Engineer: The site on this Chloroflexota bacterium protein, an AbiEi antitoxin C-terminal domain-containing protein, mixes greasy side chains with acids and histidines. How does a binder cover the former without stranding the polar groups away from water?

The target: MEELRARPFTIAEAREAGLERWHLHDAGWRRIGPRTYAWARLDESPALRLGAAWLRLPAVAAFSGLTAAWLRGIDVEPCDPIEATVPKGFGIWARSGLAISRAALAGDDVVMRQTWRATSVPRTLVDLATRVNLTEAVALIDMAMHARLVDFAALNAYATLRVDRVGVANFRRAISHAEPGT

The starting minibinder: SDEEIQRQAEERAARFLERRFQFDDEMGLKGDSPFSAPTPEERQRHYDENAPFLVERYKYYKRLREEERQQ

Here is the predicted structure of the unmutated complex.
């Protein structure tokens, strides 16, 4: 019961905790999406919205893009839209506020953050470098390096191994402007 | 003005560092973060150590964006 006050949950999880469906229509709980609920007094936050989105994603999904950057503590907007990636060919319905990309993900491109799968720091930065202008890409890399999430060696190694040519060119250019500090 | 540029850069640096302090607490990464700062004194030390560098980076981003516009 107290566990359900801390995070979003499904109707199935409510039943397992002994909470009946008619309790979920009580003012103490609120619906935050299809078949998903949260304690009514739980504050709105990016973490709450990601938790609700995670309940709607398939097990093979990983948060990606700006959402994954936020999960690493980078100062970006994580939820407009919430971004996730699934393997190529995976069928899933698009939803408002949730952007799904289909892409190949190597095993080391995905890590766990708390209980959620997310793209690794190098993969996240490469993906973003194809979408943002040079200055934003440099700032993202700087923030990640300053926070000790990655270093030049790891970024350069990733650039040689696992990115498409378009993403690699933009990524390498941003690295050349980057400065981690101490 | 140079004063306004400096002030904006200081605001950005402070926001980034505060985000890092809160992130480590919220996400349960205590002890593994270079920004672990459970006391106000540790937060001030981290700010003093990191803000000058971050301020200069935010000023650099402004110059770099201007260069992008002139292309």
């Amino acid at each position: 019961m107290e566990e359900l006050r801390a995070r979003p949950f499904t109707i199935a999880e409510a039943r397992e905790a002994g909470l009946e469906r008619w309790h979920l229509h009580d003012a103490g709980w609120r619906r935050i999406g299809p078949r998903t609920y949260a304690w009514a007094r739980l504050d709105e936050s990016p973490a709450l919205r990601l938790g609700a989105a995670w309940l709607r994603l398939p097990a093979v999904a990983a948060f990606s893009g700006l959402t994954a950057a936020w999960l690493r503590g980078i100062d970006v907007e994580p939820c407009d839209p919430i971004e996730a990636t699934v393997p190529k060919g995976f069928g899933i319905w698009a939803r408002s506020g949730l952007a799904i990309s289909r892409a190949a993900l190597a095993g080391d491109d995905v890590v766990m953050r708390q209980t959620w799968r997310a793209t690794s720091v190098p993969r996240t930065l490469v993906d973003l470098a194809t979408r943002v202008n040079l200055t934003e890409a440099v700032a993202l890399i700087d923030m990640a390096m300053h926070a000790r999430l990655v270093d030049f060696a790891a970024l350069n190694a990733y650039a040689t191994l696992r990115v498409d040519r378009v993403g690699v060119a933009n990524f390498r250019r941003a690295i050349s402007h980057a400065e981690p500090g101490t | 003005s140079d004063e306004e540029i400096q002030r904006q850069a200081e605001e950005r640096a402070a926001r980034f560092l505060e985000r890092r302090f809160q992130f480590d607490d919220e996400m349960g990464l205590k002890g593994d973060s270079p920004f672990s700062a459970p006391t106000p004194e540790e937060r001030q030390r981290h700010y003093d150590e990191n803000a000058p560098f971050l301020v200069e980076r935010y000023k650099y981003y402004k110059r770099l964006r201007e260069e992008e516009r002139q292309q």

Analyst: Every structure and binding outcome here is a computer prediction, not a measurement.

Engineer: Binder Arg19, in the first helix, rests against target Asp75. Is Arg19Leu at least as good as the start?

Analyst: Yes, it is predicted to match it. The binder shifts, Leu19 meets target Pro46, and binder Arg12 pairs with Asp75, perhaps compensating. The start remains the working design.

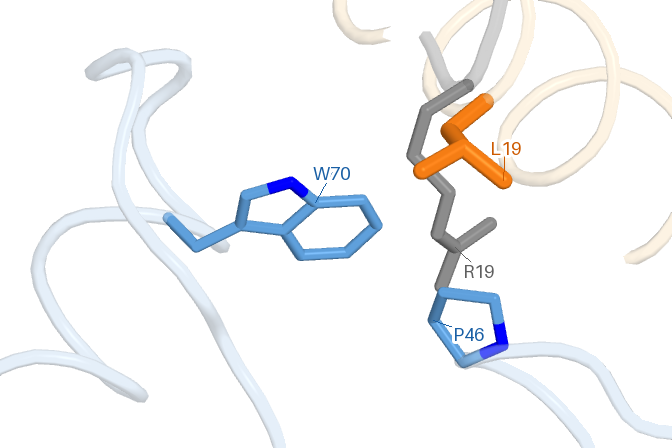
Arg19Leu near target Pro46 and Trp70, with the old binder overlaid on the new pose: old side chain gray, new orange, target residues blue. Throughout, dashed lines are the polar contacts of just the one model drawn; the discussion ignores those that don't recur across predictions.

Engineer: Binder Phe16 touches target Asp75 and Met143, while second-helix Arg57 salt-bridges target Asp142 and hydrogen-bonds to the His177 backbone. With Phe16Tyr/Arg57Val, gain, loss or no real change?

Analyst: A large predicted loss, with no reliable placement. Losing the salt bridge may matter, but neither replacement is isolated.

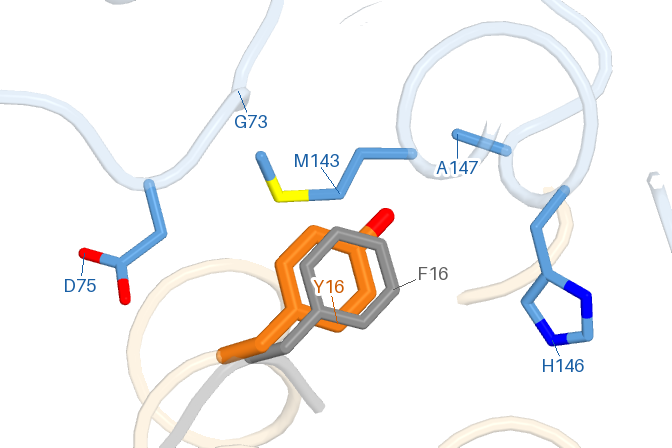
Phe16Tyr overlaid on the earlier pose, near target Asp75 and Met143.

Engineer: Phe16Ser/Tyr60Glu removes that same phenylalanine ring, plus a second-helix tyrosine hydrogen-bonded to target His177. How does the interaction change?

Analyst: It is predicted to diminish. Ser16 keeps target Asp75 but loses Met143, and Glu60 finds no lasting partner. Both may be too short.

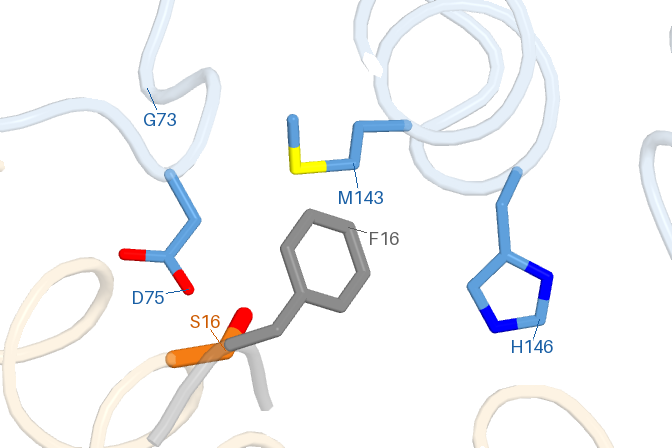
Phe16Ser near target Asp75 and Met143.

Engineer: Binder Phe23 lies against target Leu71, Arg72 and Gly73; binder Leu54 grazes target His146. Weaker or stronger with Phe23Met/Leu54Asp?

Analyst: Much weaker in the prediction, with no dependable pose. Either losing the ring or putting charge in a greasy position could be responsible.

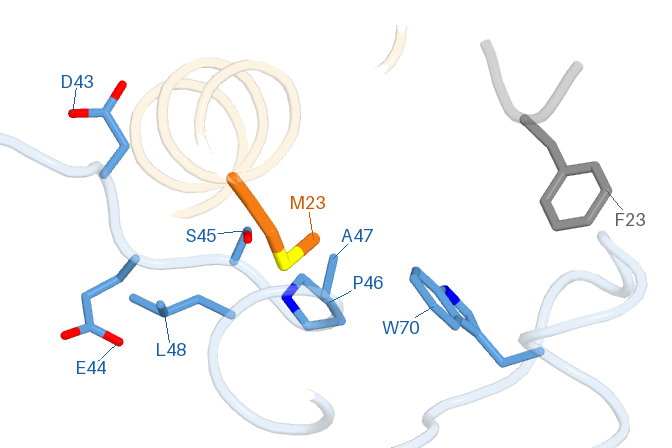
Phe23Met overlaid on the earlier pose, near target Pro46, Ala47 and Trp70.

Engineer: Arg19Ile/Phe23Tyr changes the first-helix residues touching target Asp75 and Leu71 through Gly73. Does it hold level with the working design?

Analyst: No, it is predicted to fall short. In a shifted pose, Tyr23 contacts target Pro46, Ala47, Leu50 and Trp70 and hydrogen-bonds to Trp116, while Ile19 hardly engages. Contacts lost elsewhere may outweigh these gains.

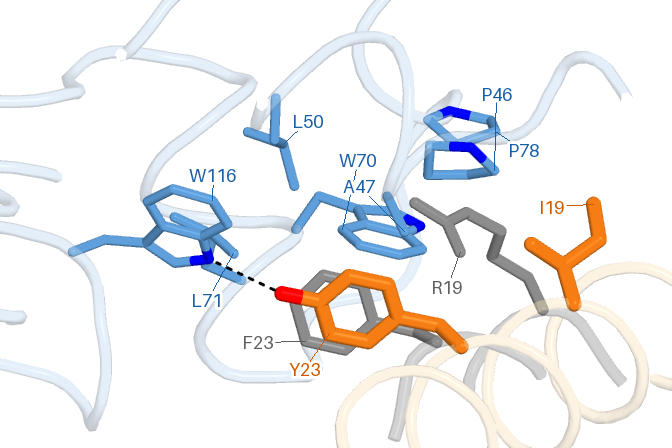
Arg19Ile/Phe23Tyr near target Pro46, Trp70 and Trp116, with the old binder overlaid on the new pose.

Engineer: Binder Phe53, in the second helix, covers target His146, Glu179, Pro180 and Gly181. Say we make Phe53Leu: gain, loss or neither?

Analyst: A predicted loss. Leu53 holds no steady contact, suggesting that this patch needs the ring's reach and flat face.

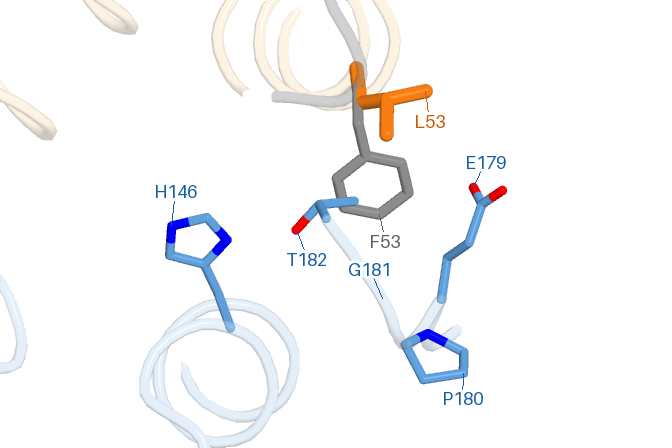
Phe53Leu near target His146, Glu179 and Pro180.

Engineer: Binder Ala14 has no stable target partner, and Arg19 leans on target Asp75. What does Ala14Lys/Arg19Gln do to the interaction?

Analyst: It leaves the modelled interaction about the same. Lys14 stays unengaged, while Gln19 meets target Pro46 as leucine does. Position 19 seems tolerant in this setting.

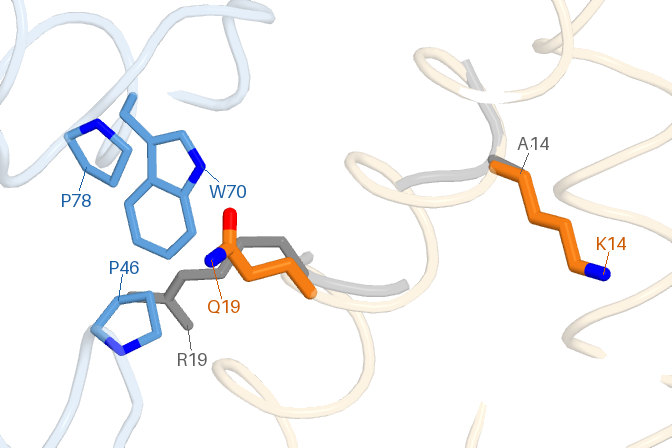
Ala14Lys/Arg19Gln with target Pro46, Trp70 and Pro78, the old binder overlaid on the new pose.

Engineer: Binder Met27 touches target Gln114, and Phe53 covers the target's His146 patch. Is Met27Ala/Phe53Gln weaker or stronger?

Analyst: Weaker, by prediction. The binder shifts, with Ala27 only brushing target Ala147 and Gln53 target Thr182. That fits a need for the ring, though Ala27 may contribute.

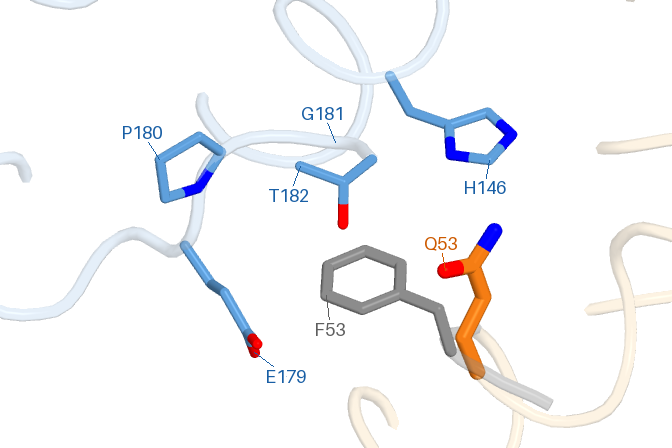
Phe53Gln near target His146 and Thr182.

Engineer: Late in the binder's second helix, Leu64 touches target Leu134, Thr135 and His177, and Arg65 makes a backbone hydrogen bond with Thr135. Does Leu64Thr/Arg65Glu measure up to the working design?

Analyst: Yes, and it is predicted to surpass it, becoming the working design. Thr64 touches only target Thr135, and Glu65 has no steady partner. The pose shifts, bringing binder Phe16 onto target Trp70 and Ile74, and binder Arg12 to Asp75. That repositioning may explain the gain.

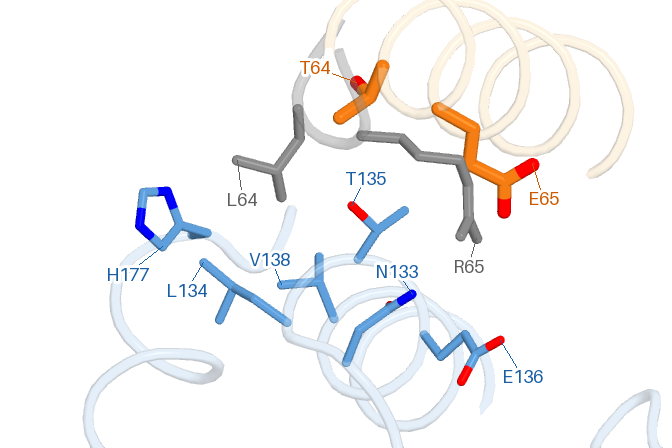
Leu64Thr/Arg65Glu near target Leu134, Thr135 and His177.

Engineer: Binder Glu26 now hydrogen-bonds to target Ser45 and touches Ala47; binder Glu49 skims target His146. Would Glu26Lys/Glu49Gln bring a gain, a loss or no change?

Analyst: A computed loss. Lys26 touches both target residues without the hydrogen bond, and Gln49 disengages. The missing bond is one plausible cause.

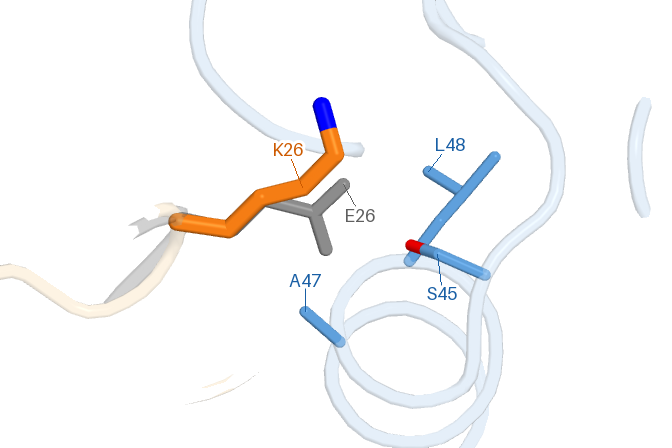
Glu26Lys near target Ser45 and Ala47.

Engineer: Binder Phe16 sits against target Trp70, Ile74 and Asp75. Binder Arg20 bonds to the Trp70 backbone but lies near the target's like-charged Arg113. How does Phe16Ala/Arg20Met alter the interaction?

Analyst: It is predicted to diminish sharply, leaving no trustworthy pose. Losing the ring and hydrogen bond together probably outweighs any relief from repulsion.

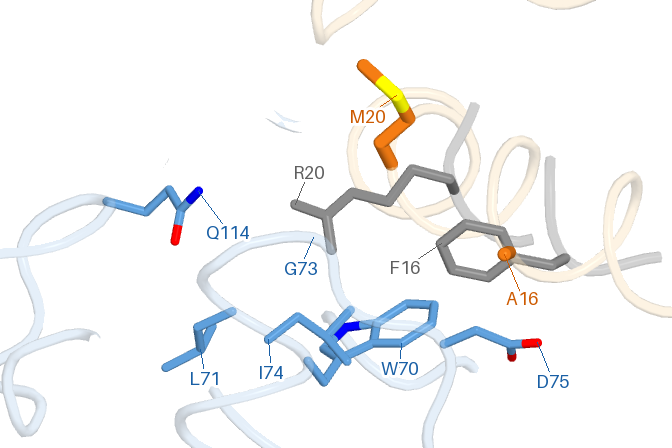
Phe16Ala/Arg20Met overlaid on the earlier pose, near target Trp70, Ile74 and Asp75.

Engineer: In the binder's second helix, Asn50 hydrogen-bonds to target His146 and Thr64 touches target Thr135. Weaker or stronger with Asn50Leu/Thr64Leu?

Analyst: Stronger, as modelled, and both carry forward. Binder Leu50 lies against His146, and the restored Leu64 against target Leu134 and His177. As the pose shifts, binder Arg57 and Tyr60 regain hydrogen bonds to His177. Better nonpolar coverage may help, though neither leucine can take sole credit.

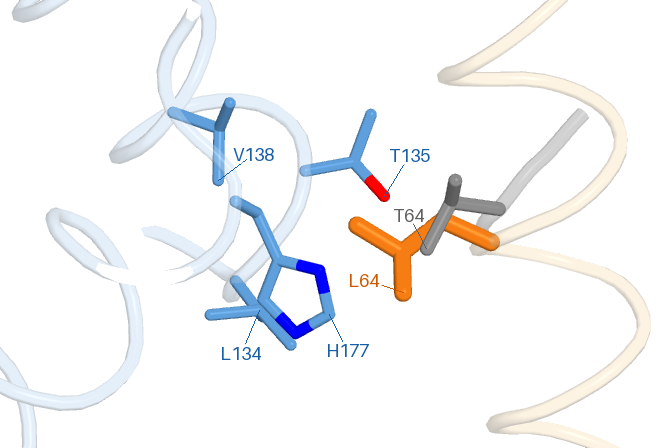
Thr64Leu near target Leu134 and His177, with the old binder overlaid on the new pose.

Engineer: Binder Arg12 now salt-bridges target Asp75 and Glu136, and binder Glu65 touches target Thr135. I need to at least equal the working design. Does Arg12Tyr/Glu65Leu clear that bar?

Analyst: No, it is predicted to fall far short. Tyr12 merely grazes target Met143, Leu65 makes a backbone hydrogen bond with Thr135, and binder Arg19 leaves target Trp70. A bulky ring may suit this acidic area poorly, but the leucine could also be responsible.

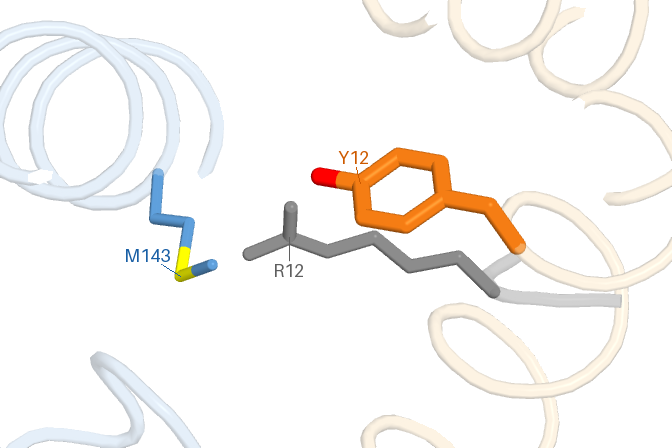
Arg12Tyr near target Met143, with the old binder overlaid on the new pose.

Engineer: In the working design, Arg19 rests on target Trp70, salt-bridges Asp75 and Glu77, and bonds to the Val76 backbone. Gain, loss or little change from Arg19Ser?

Analyst: A large predicted loss. Ser19 scarcely reaches Trp70, and the binder shifts. Arginine is replaceable in the starting design, where it lacks this network, but here it appears to anchor the acidic loop.

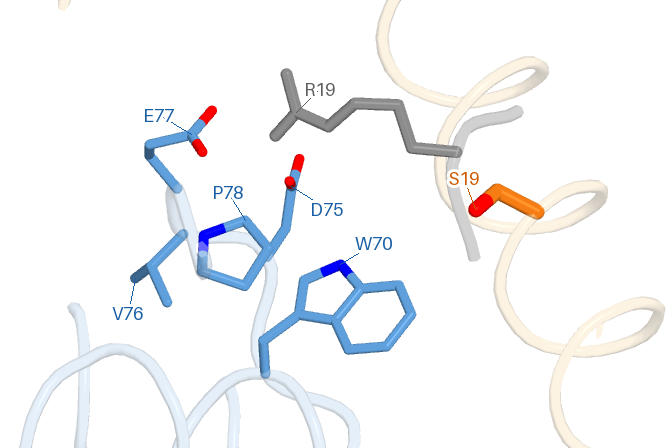
Arg19Ser near target Trp70, Asp75 and Glu77.

Engineer: Arg12Ser shortens the first-helix residue bridging target Asp75 and Glu136. What happens to the interaction?

Analyst: It is predicted to be enhanced, and this becomes the working design. Ser12 only brushes Asp75, while binder Phe16 gains target Ile74 and binder Pro34 gains target Ala147. The salt bridges seem dispensable; a small residue may let the surrounding surfaces settle together.

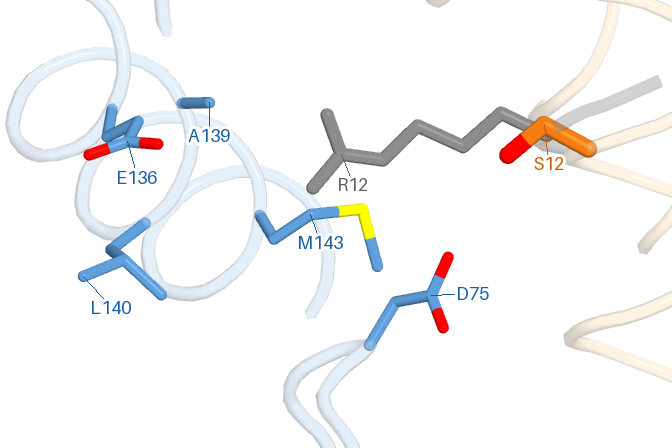
Arg12Ser near target Asp75, Glu136 and Met143.

Engineer: Binder Glu49 skims target His146, and Glu65 rests on target Thr135. Weaker or stronger with Glu49Ser/Glu65Arg?

Analyst: Neither, by prediction. Ser49 hydrogen-bonds to His146 and Arg65 still touches Thr135, suggesting that position 65 can accommodate either charge. The working design stays.

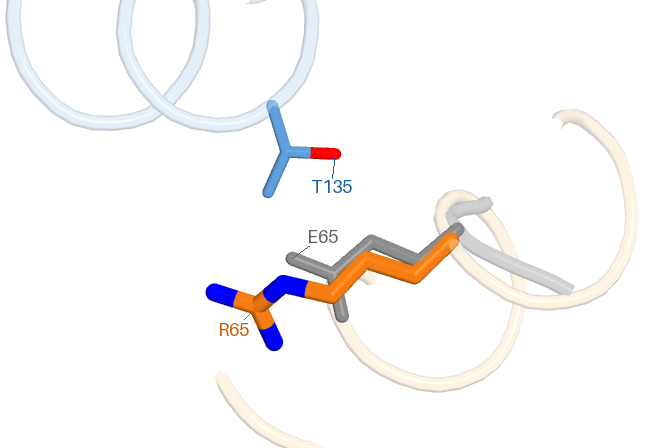
Glu65Arg beside target Thr135.

Engineer: Which design comes out best overall?

Analyst: The one carrying Arg12Ser/Asn50Leu/Arg65Glu. It is predicted to bind far better than the start, with a confidently modelled interface.

Its sequence: SDEEIQRQAEESAARFLERRFQFDDEMGLKGDSPFSAPTPEERQRHYDELAPFLVERYKYYKRLEEEERQQ

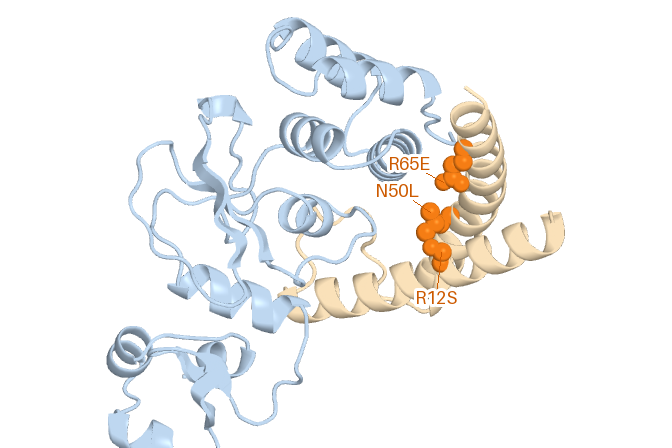
The final complex, target pale blue and binder pale orange, with side chains that differ from the start as orange spheres.

Engineer: So what does this target want from a binder?

Analyst: On the binder's first helix, the predictions favor aromatic Phe16 and Phe23 around target Trp70, Arg19 reaching target Asp75 and Glu77, and hydrogen bonds from binder Arg20 and Glu26. They prefer a small serine at position 12.

On the second helix, they favor Phe53's ring and Leu50 against target His146, Arg57 and Tyr61 satisfying target Asp142, and Tyr60 and Leu64 against target His177. Support is most direct for binder positions 12, 19 and 53; the rest comes from paired replacements or contacts alone.

They discourage removing interface rings, shortening Arg19 once it engages the acidic loop, and assuming that every salt bridge is worth keeping.